# Shaping a minibinder against LptC

The starting design is a 67-residue minibinder that pairs one strand with a strand of its target and lays two helices against the adjoining sheet. The target is the LPS export ABC transporter protein LptC from Dinghuibacter. Every structure and every verdict on binding here comes from computation rather than experiment.

Target sequence: MVTQHWWVGVLGLLLLCACENDMQKVAALGRRTQTPEEAHGIDAYMSQGGKMKARLLAPYMLRYQQDTQRIVFPRSLHCDFYDSLLNIESILDARYGVYYENMNKVYLRDHVKIINLVKKDTIYCEDLYWDQNTGWFYTHHYVEVHRATQAYSGTGMRATQDFNNVFLDSASGHLKVQNDQLP

Starting binder: QELPLRYYAHFILYYFFLMMAGDDDDDGELEVEVEVVEDEENGTLDYTLIMKRGDTELVMKFSVKIQ

Co-folded model of the target and the binder:
Amino acid sequence: MVTQHWWVGVLGLLLLCACENDMQKVAALGRRTQTPEEAHGIDAYMSQGGKMKARLLAPYMLRYQQDTQRIVFPRSLHCDFYDSLLNIESILDARYGVYYENMNKVYLRDHVKIINLVKKDTIYCEDLYWDQNTGWFYTHHYVEVHRATQAYSGTGMRATQDFNNVFLDSASGHLKVQNDQLP
Amino acid sequence: QELPLRYYAHFILYYFFLMMAGDDDDDGELEVEVEVVEDEENGTLDYTLIMKRGDTELVMKFSVKIQ
């Protein structure tokens, strides 16, 4: 390989870019970055084929670089999910959310509510996990599912990503009937 | 002794990209466009991030305090 002076310049630039692209190592060297990174007024939407599919709103976001890398929404978050006709088909609200980046998992807690506007179901949870790799939502704690004439409660649940299929692990329920037929 | 906030703004942008696009094997070339506007009245950097891969597009707006 012939040594050329322009190659030395290119290598120097590449090294600088590599340092900038490895911000975790830079942050470790600069110990003054122990506080989480902050962002405000989060408004993000995703579209596919030119059609909106989802929108995330949150007033405040924190990103932690140490220990387990994670993004935290400590002041509520709200998601709208859209159908192919651009109508909102479901809504997700929680007062606290965490995205664990290396695991592709989301943890929601504190007044978790999911509304399926198509089936007219509402789910209330103390907490809820979402595994983005499998597409499953699940919880190990108390959950209520309210449907048109039925209400179920239980400990433990898993659901498909569209919330059209909901499975309770340990359930009890009441049917809302038009006529009183109590035992 | 404080590192410039610009390093963290770039890192936040990188993280939003990874979170919304997923950290899995997607097809297609990823295109990223970033607009940053300084809001001196509020002391913030206002970001608009546009990421596109295949037929999927993510647009994200957020603000970062200058400190």

Binder strand 3 and the loop before it form backbone hydrogen bonds with target H40, D43, Y45, S47 and G49. In helix 1, binder Y8 rests on target E37. In helix 2, binder Y15 meets target R63, I71 and E101, F16 meets target I42 and M61, and M19 meets target F73 and Y99.

Each mutant is made from and compared with the baseline, the best design so far. Substitutions always belong to the binder.

## Helix 2 and its neighbours

What does Q1H+F11I+Y15A do?

Prediction: The mutant is predicted to be harmless, and the baseline stays. A15 gives up tyrosine's packing and its hydrogen bond to target R63, while I11 settles against target E37 and binder M60 gains target M61. These gains may offset the loss. Position 1 has no stable contact either way.

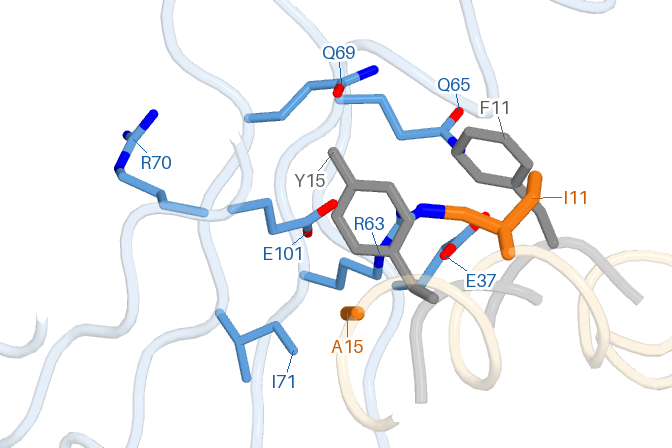
Y15A and F11I near target E37, R63, I71 and E101, with old side chains gray, new ones orange and target residues blue. These views use one predicted model apiece and draw its polar contacts as dashes; only those that persist from model to model count as bonds in the text.

How does L5S+A21L fare?

Prediction: This pair should be harmless, but is not kept. The longer L21 reaches target M46, while position 5 stays off the interface. The binder shifts, separating its Y8 from target E37 and its M19 from target Y99.

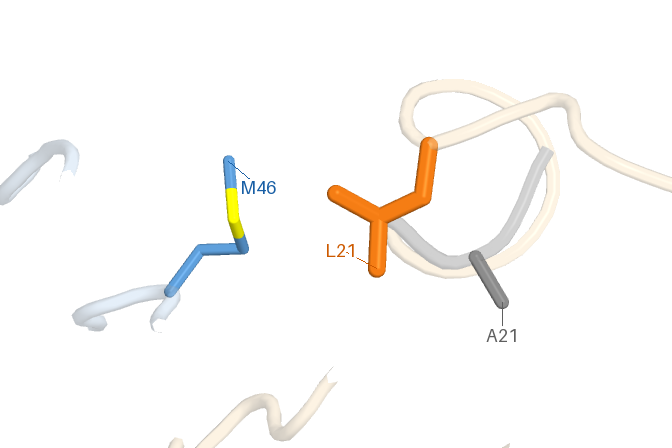
A21L beside target M46, with the old binder laid onto the new pose.

What follows from Y15K+F17M+T56N?

Prediction: It is predicted to be helpful, and all three substitutions enter the baseline. F17 had no stable contact, but in a shifted pose M17 lies against target A44, Y45, M46, A54, R55 and L56. Flexible methionine may fit where a rigid ring cannot. K15 trades the hydrogen bond to target R63 for a salt bridge with target E101, and N56 retains a hydrogen bond to target Q48. No single substitution can take the credit.

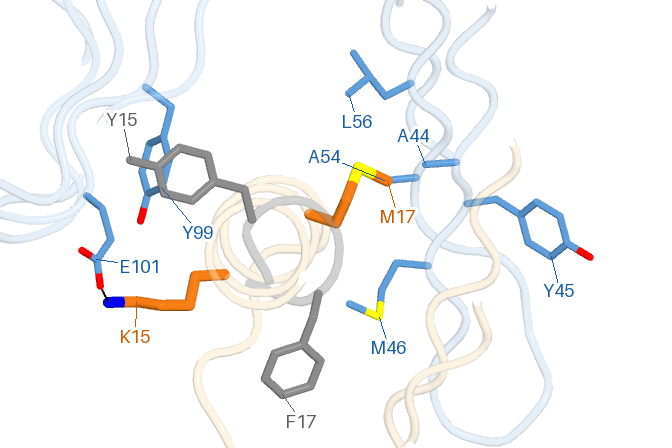
F17M and Y15K near target M46, L56, Y99 and E101, with the old binder laid onto the new pose.

## Around the strand pairing

What happens with R6K+K61L?

Prediction: The change is expected to be harmless, leaving the baseline in place. Loop residue 6 loses its salt bridge with target E37, but also its closeness to like-charged target R63. L61 still pairs with target D43, through a backbone hydrogen bond that does not use the side chain.

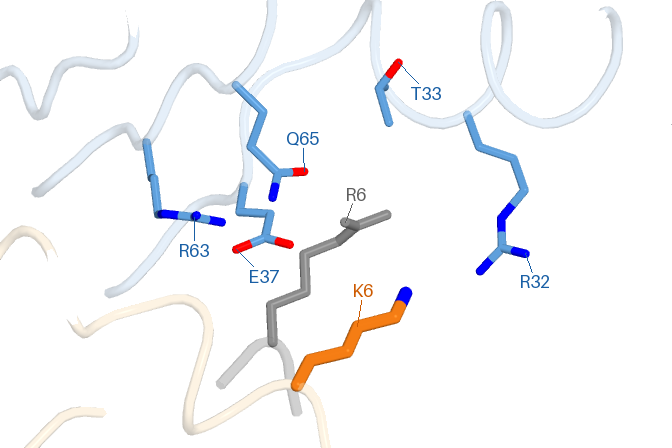
R6K near target E37, R63 and Q65.

How does D55N+L58V+Q67E compare?

Prediction: These substitutions are modelled as harmless and are not carried forward. N55 preserves the backbone bond to target G49, and the smaller V58 still reaches target M46. Position 67 remains without a steady partner.

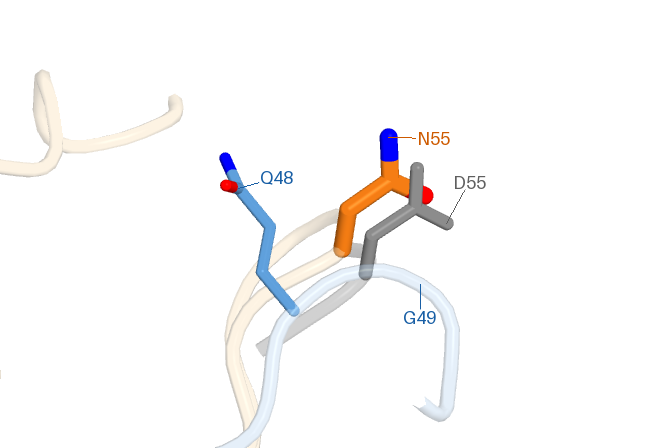
D55N beside target Q48 and G49.

## The face of the target's sheet

What does M19V+V64L do?

Prediction: The pair is predicted to be harmful and is dropped. Binder M19 spanned target Y99, V106, W130 and Q132, whereas V19 reaches only the last two. Binder M17 and M20 also lose contacts, although L64 gains target A39. Short, branched valine may suit neither this reach nor the helix.

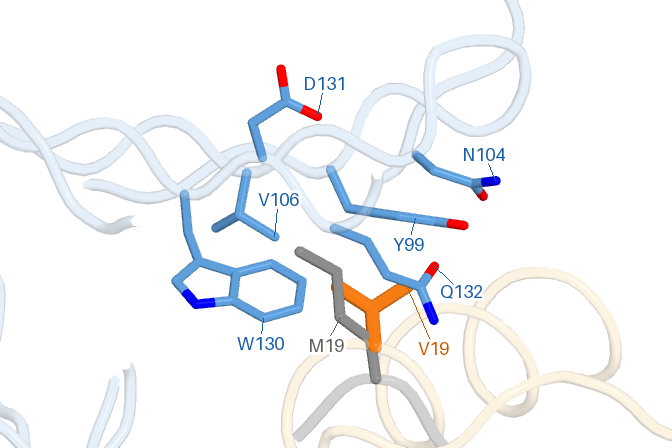
M19V near target Y99, V106, W130 and Q132.

What comes of F16H+M60Y?

Prediction: This mutant is predicted to be very harmful, so the baseline stands. Binder F16 sat among target L56, I71, F73, Y99 and V106, a hydrophobic cluster that probably suits polar histidine poorly. H16 only grazes target Q132, the pose moves, and the binder's K15 salt bridge disappears. Y60 keeps target A44 and adds target I42.

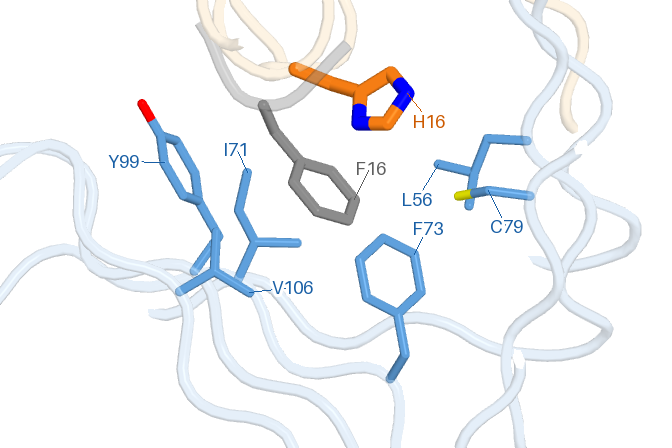
F16H with target L56, I71, F73, Y99 and V106.

How does Y8Q+Y14W+L18I fare?

Prediction: The computed effect is harmless, with no change of baseline. W14 and I18 both touch target M46 as their predecessors did, suggesting some freedom of shape there. Position 8 remains at the fringe, near target R63.

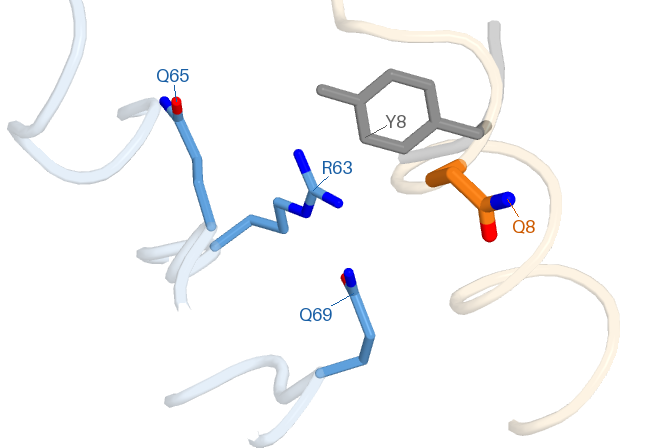
Y8Q near target R63, Q65 and Q69.

What happens with I12L+M17F+K61E?

Prediction: The combination is expected to be harmful and is set aside. As the binder shifts, F17 retains only target M46 from methionine's broad patch. L12 leaves target R70, I71, Y99 and E101 for R63. E61 keeps its backbone bond but brings a negative charge close to target D43. Any of the three could contribute.

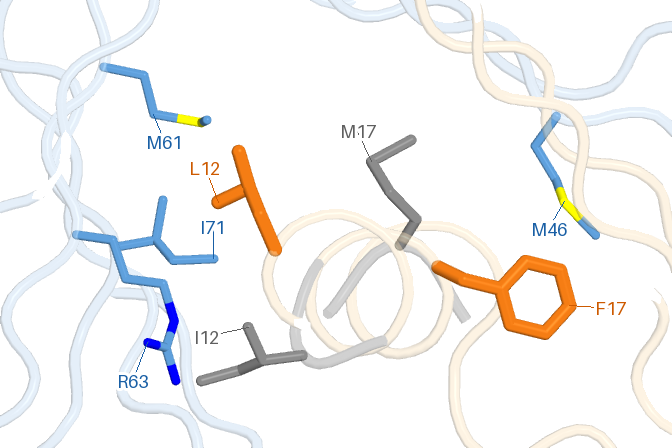
I12L and M17F near target M46, M61, R63 and I71, with the old binder laid onto the new pose.

What follows from P4D+F16V+D23P?

Prediction: A harmful effect is predicted, and the baseline holds. In the altered pose, V16 keeps none of phenylalanine's contacts, suggesting that this site needs bulk as well as hydrophobicity. P23 loses the contact with target Q48, and binder M17 slips off target R55 and L56. Position 4 stays uninvolved.

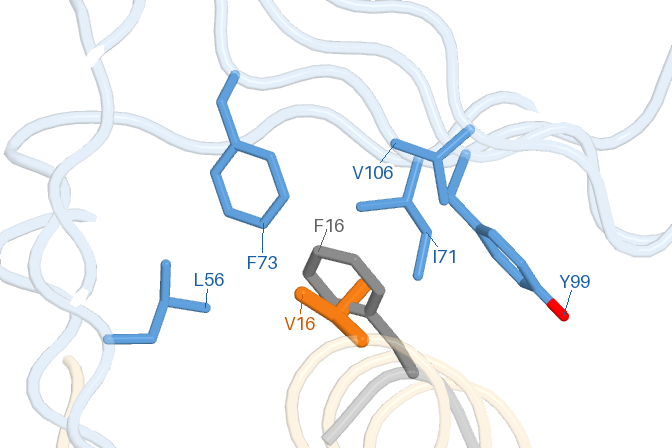
F16V with target L56, I71, F73, Y99 and V106.

How does L18M+K65E compare?

Prediction: Together they are modelled as harmful, and neither is kept. M18 still touches target M46, but E65 barely reaches target H40, where lysine rested. The binder moves, and its K15 loses the salt bridge to target E101. The contacts do not reveal which substitution causes the movement.

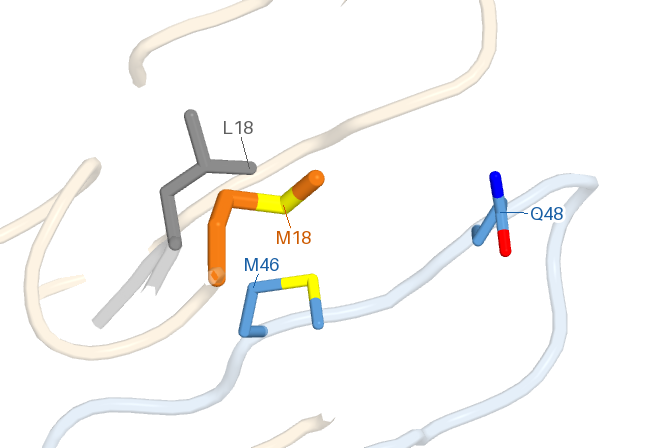
L18M beside target M46 and Q48.

What does M19N+M20Q+D55W do?

Prediction: It is predicted to be harmful and is discarded. The pose changes, and neither amide holds a stable contact, whereas M19 reached the patch around target W130 and M20 met target A54, C79 and F81. These largely nonpolar surfaces probably offer amides little in exchange for water. W55 preserves the backbone bond to target G49.

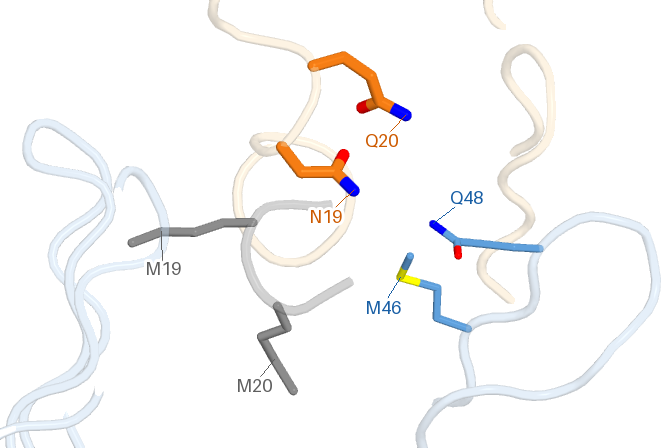
M20Q and M19N with target M46 and Q48, the old binder laid onto the new pose.

What comes of A9L+I12V+M17L?

Prediction: The trio is expected to be harmful, so the baseline remains. L9 adds target M61 and V12 keeps most of isoleucine's partners, but L17 holds only target A44 and M46. The binder's K15 salt bridge also goes. Like phenylalanine, leucine may lack the slender reach of methionine here.

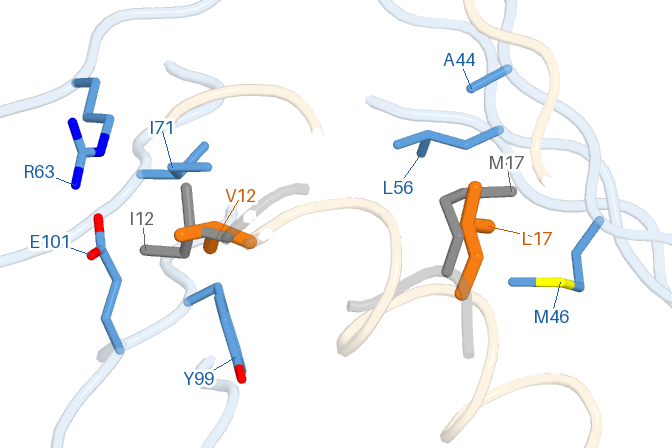
M17L and I12V near target A44, M46, L56, I71 and Y99.

## Both helices against the target

What happens with H10Y+M60Q?

Prediction: This pair is predicted to be helpful and joins the baseline. H10 had no steady partner, while Y10 lies against target E37 and Q65 and makes a backbone hydrogen bond to target R63. Binder Y7 and F11 also engage target E37, as binder I12 withdraws from target I71, Y99 and E101. Q60 keeps the contact with target A44. Better seating of helix 1 may explain the gain, though neither substitution is tested alone.

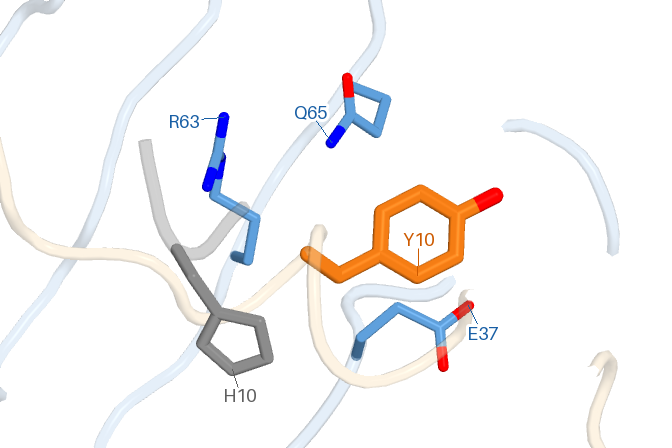
H10Y near target E37, R63 and Q65, with the old binder laid onto the new pose.

How does M19A+A21L+D24E fare?

Prediction: The mutant is modelled as harmful and is not adopted. A19 gives up packing against target V106, W130 and Q132, though it touches target Y99 and makes a backbone hydrogen bond to target W130. L21 adds target A54 and F81, and E24 brushes target Q132. The binder shifts and its Y7 and Y10 leave target E37, which may outweigh those gains.

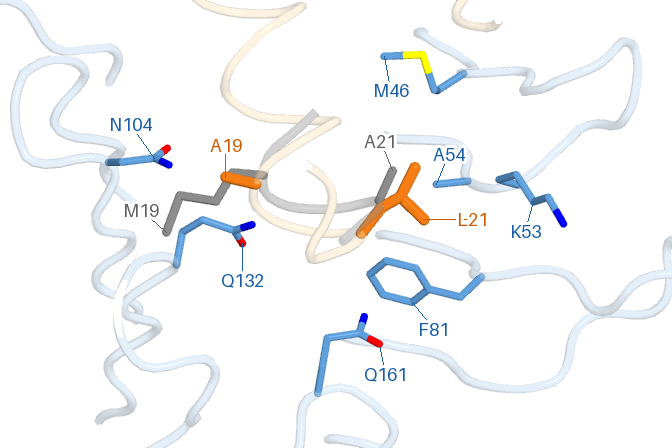
M19A and A21L near target M46, K53, F81 and Q132, with the old binder laid onto the new pose.

What follows from I12S+M19A+M20L?

Prediction: A very harmful effect is predicted, and the baseline is unchanged. L20 keeps target F81 and the backbone bond to target Q161, but loses target A54, L56, C79 and W130. A19 again sheds packing, and binder Y7 and Y10 again leave target E37. New hydrogen bonds from S12 to target R63 and E101 apparently cannot compensate.

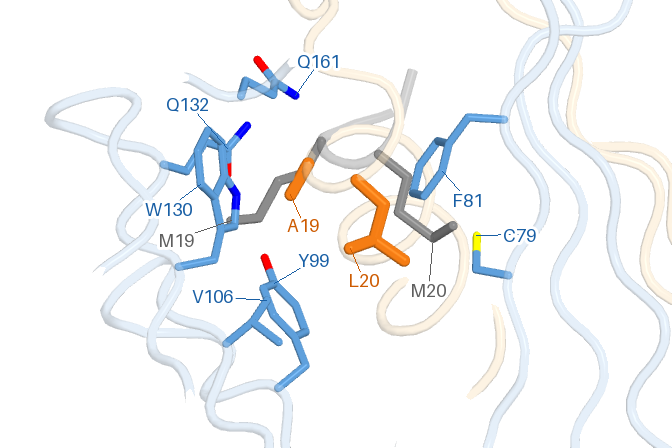
M20L and M19A near target C79, F81, V106 and W130.

## The whole interface

The best design carries Y15K+F17M+T56N and H10Y+M60Q. It is predicted to bind far better than the start, with a confidently modelled interface.

Final binder: QELPLRYYAYFILYKFMLMMAGDDDDDGELEVEVEVVEDEENGTLDYTLIMKRGDNELVQKFSVKIQ

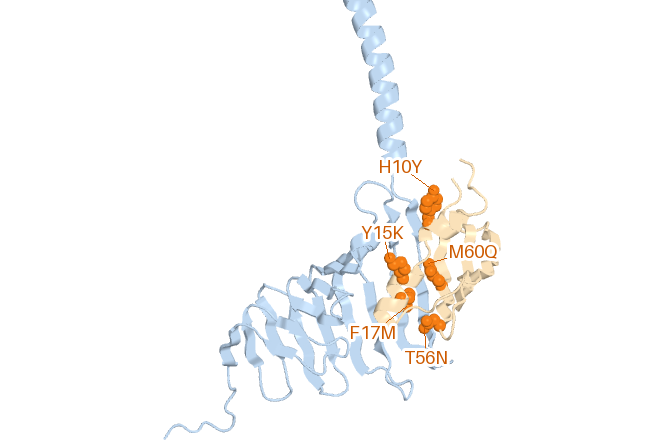
The final complex, with the target pale blue, the binder pale orange and side chains that differ from the start as orange spheres.

## What LptC wants from a binder

The predictions favor large hydrophobic side chains on helix 2: aromatic F16 against target L56, F73, Y99 and V106, and flexible methionines at 17, 19 and 20, reaching target M46, W130 and F81 respectively. They also favor aromatic Y7, Y10 and F11 around target E37. Binder K15 adds polar contacts, finally hydrogen bonding to target N104 and the backbone of target E101.

Binder positions 55, 57, 59, 61 and 63 pair with the target through the backbone, and N55 and L61 appear to be tolerated.

The predictions disfavor smaller or polar residues at 16, 19 and 20, and phenylalanine or leucine at 17. Glutamate at 61 or 65, beside target D43 or H40, also deserves caution. Because the substitutions always come in groups, each of these preferences is an inference.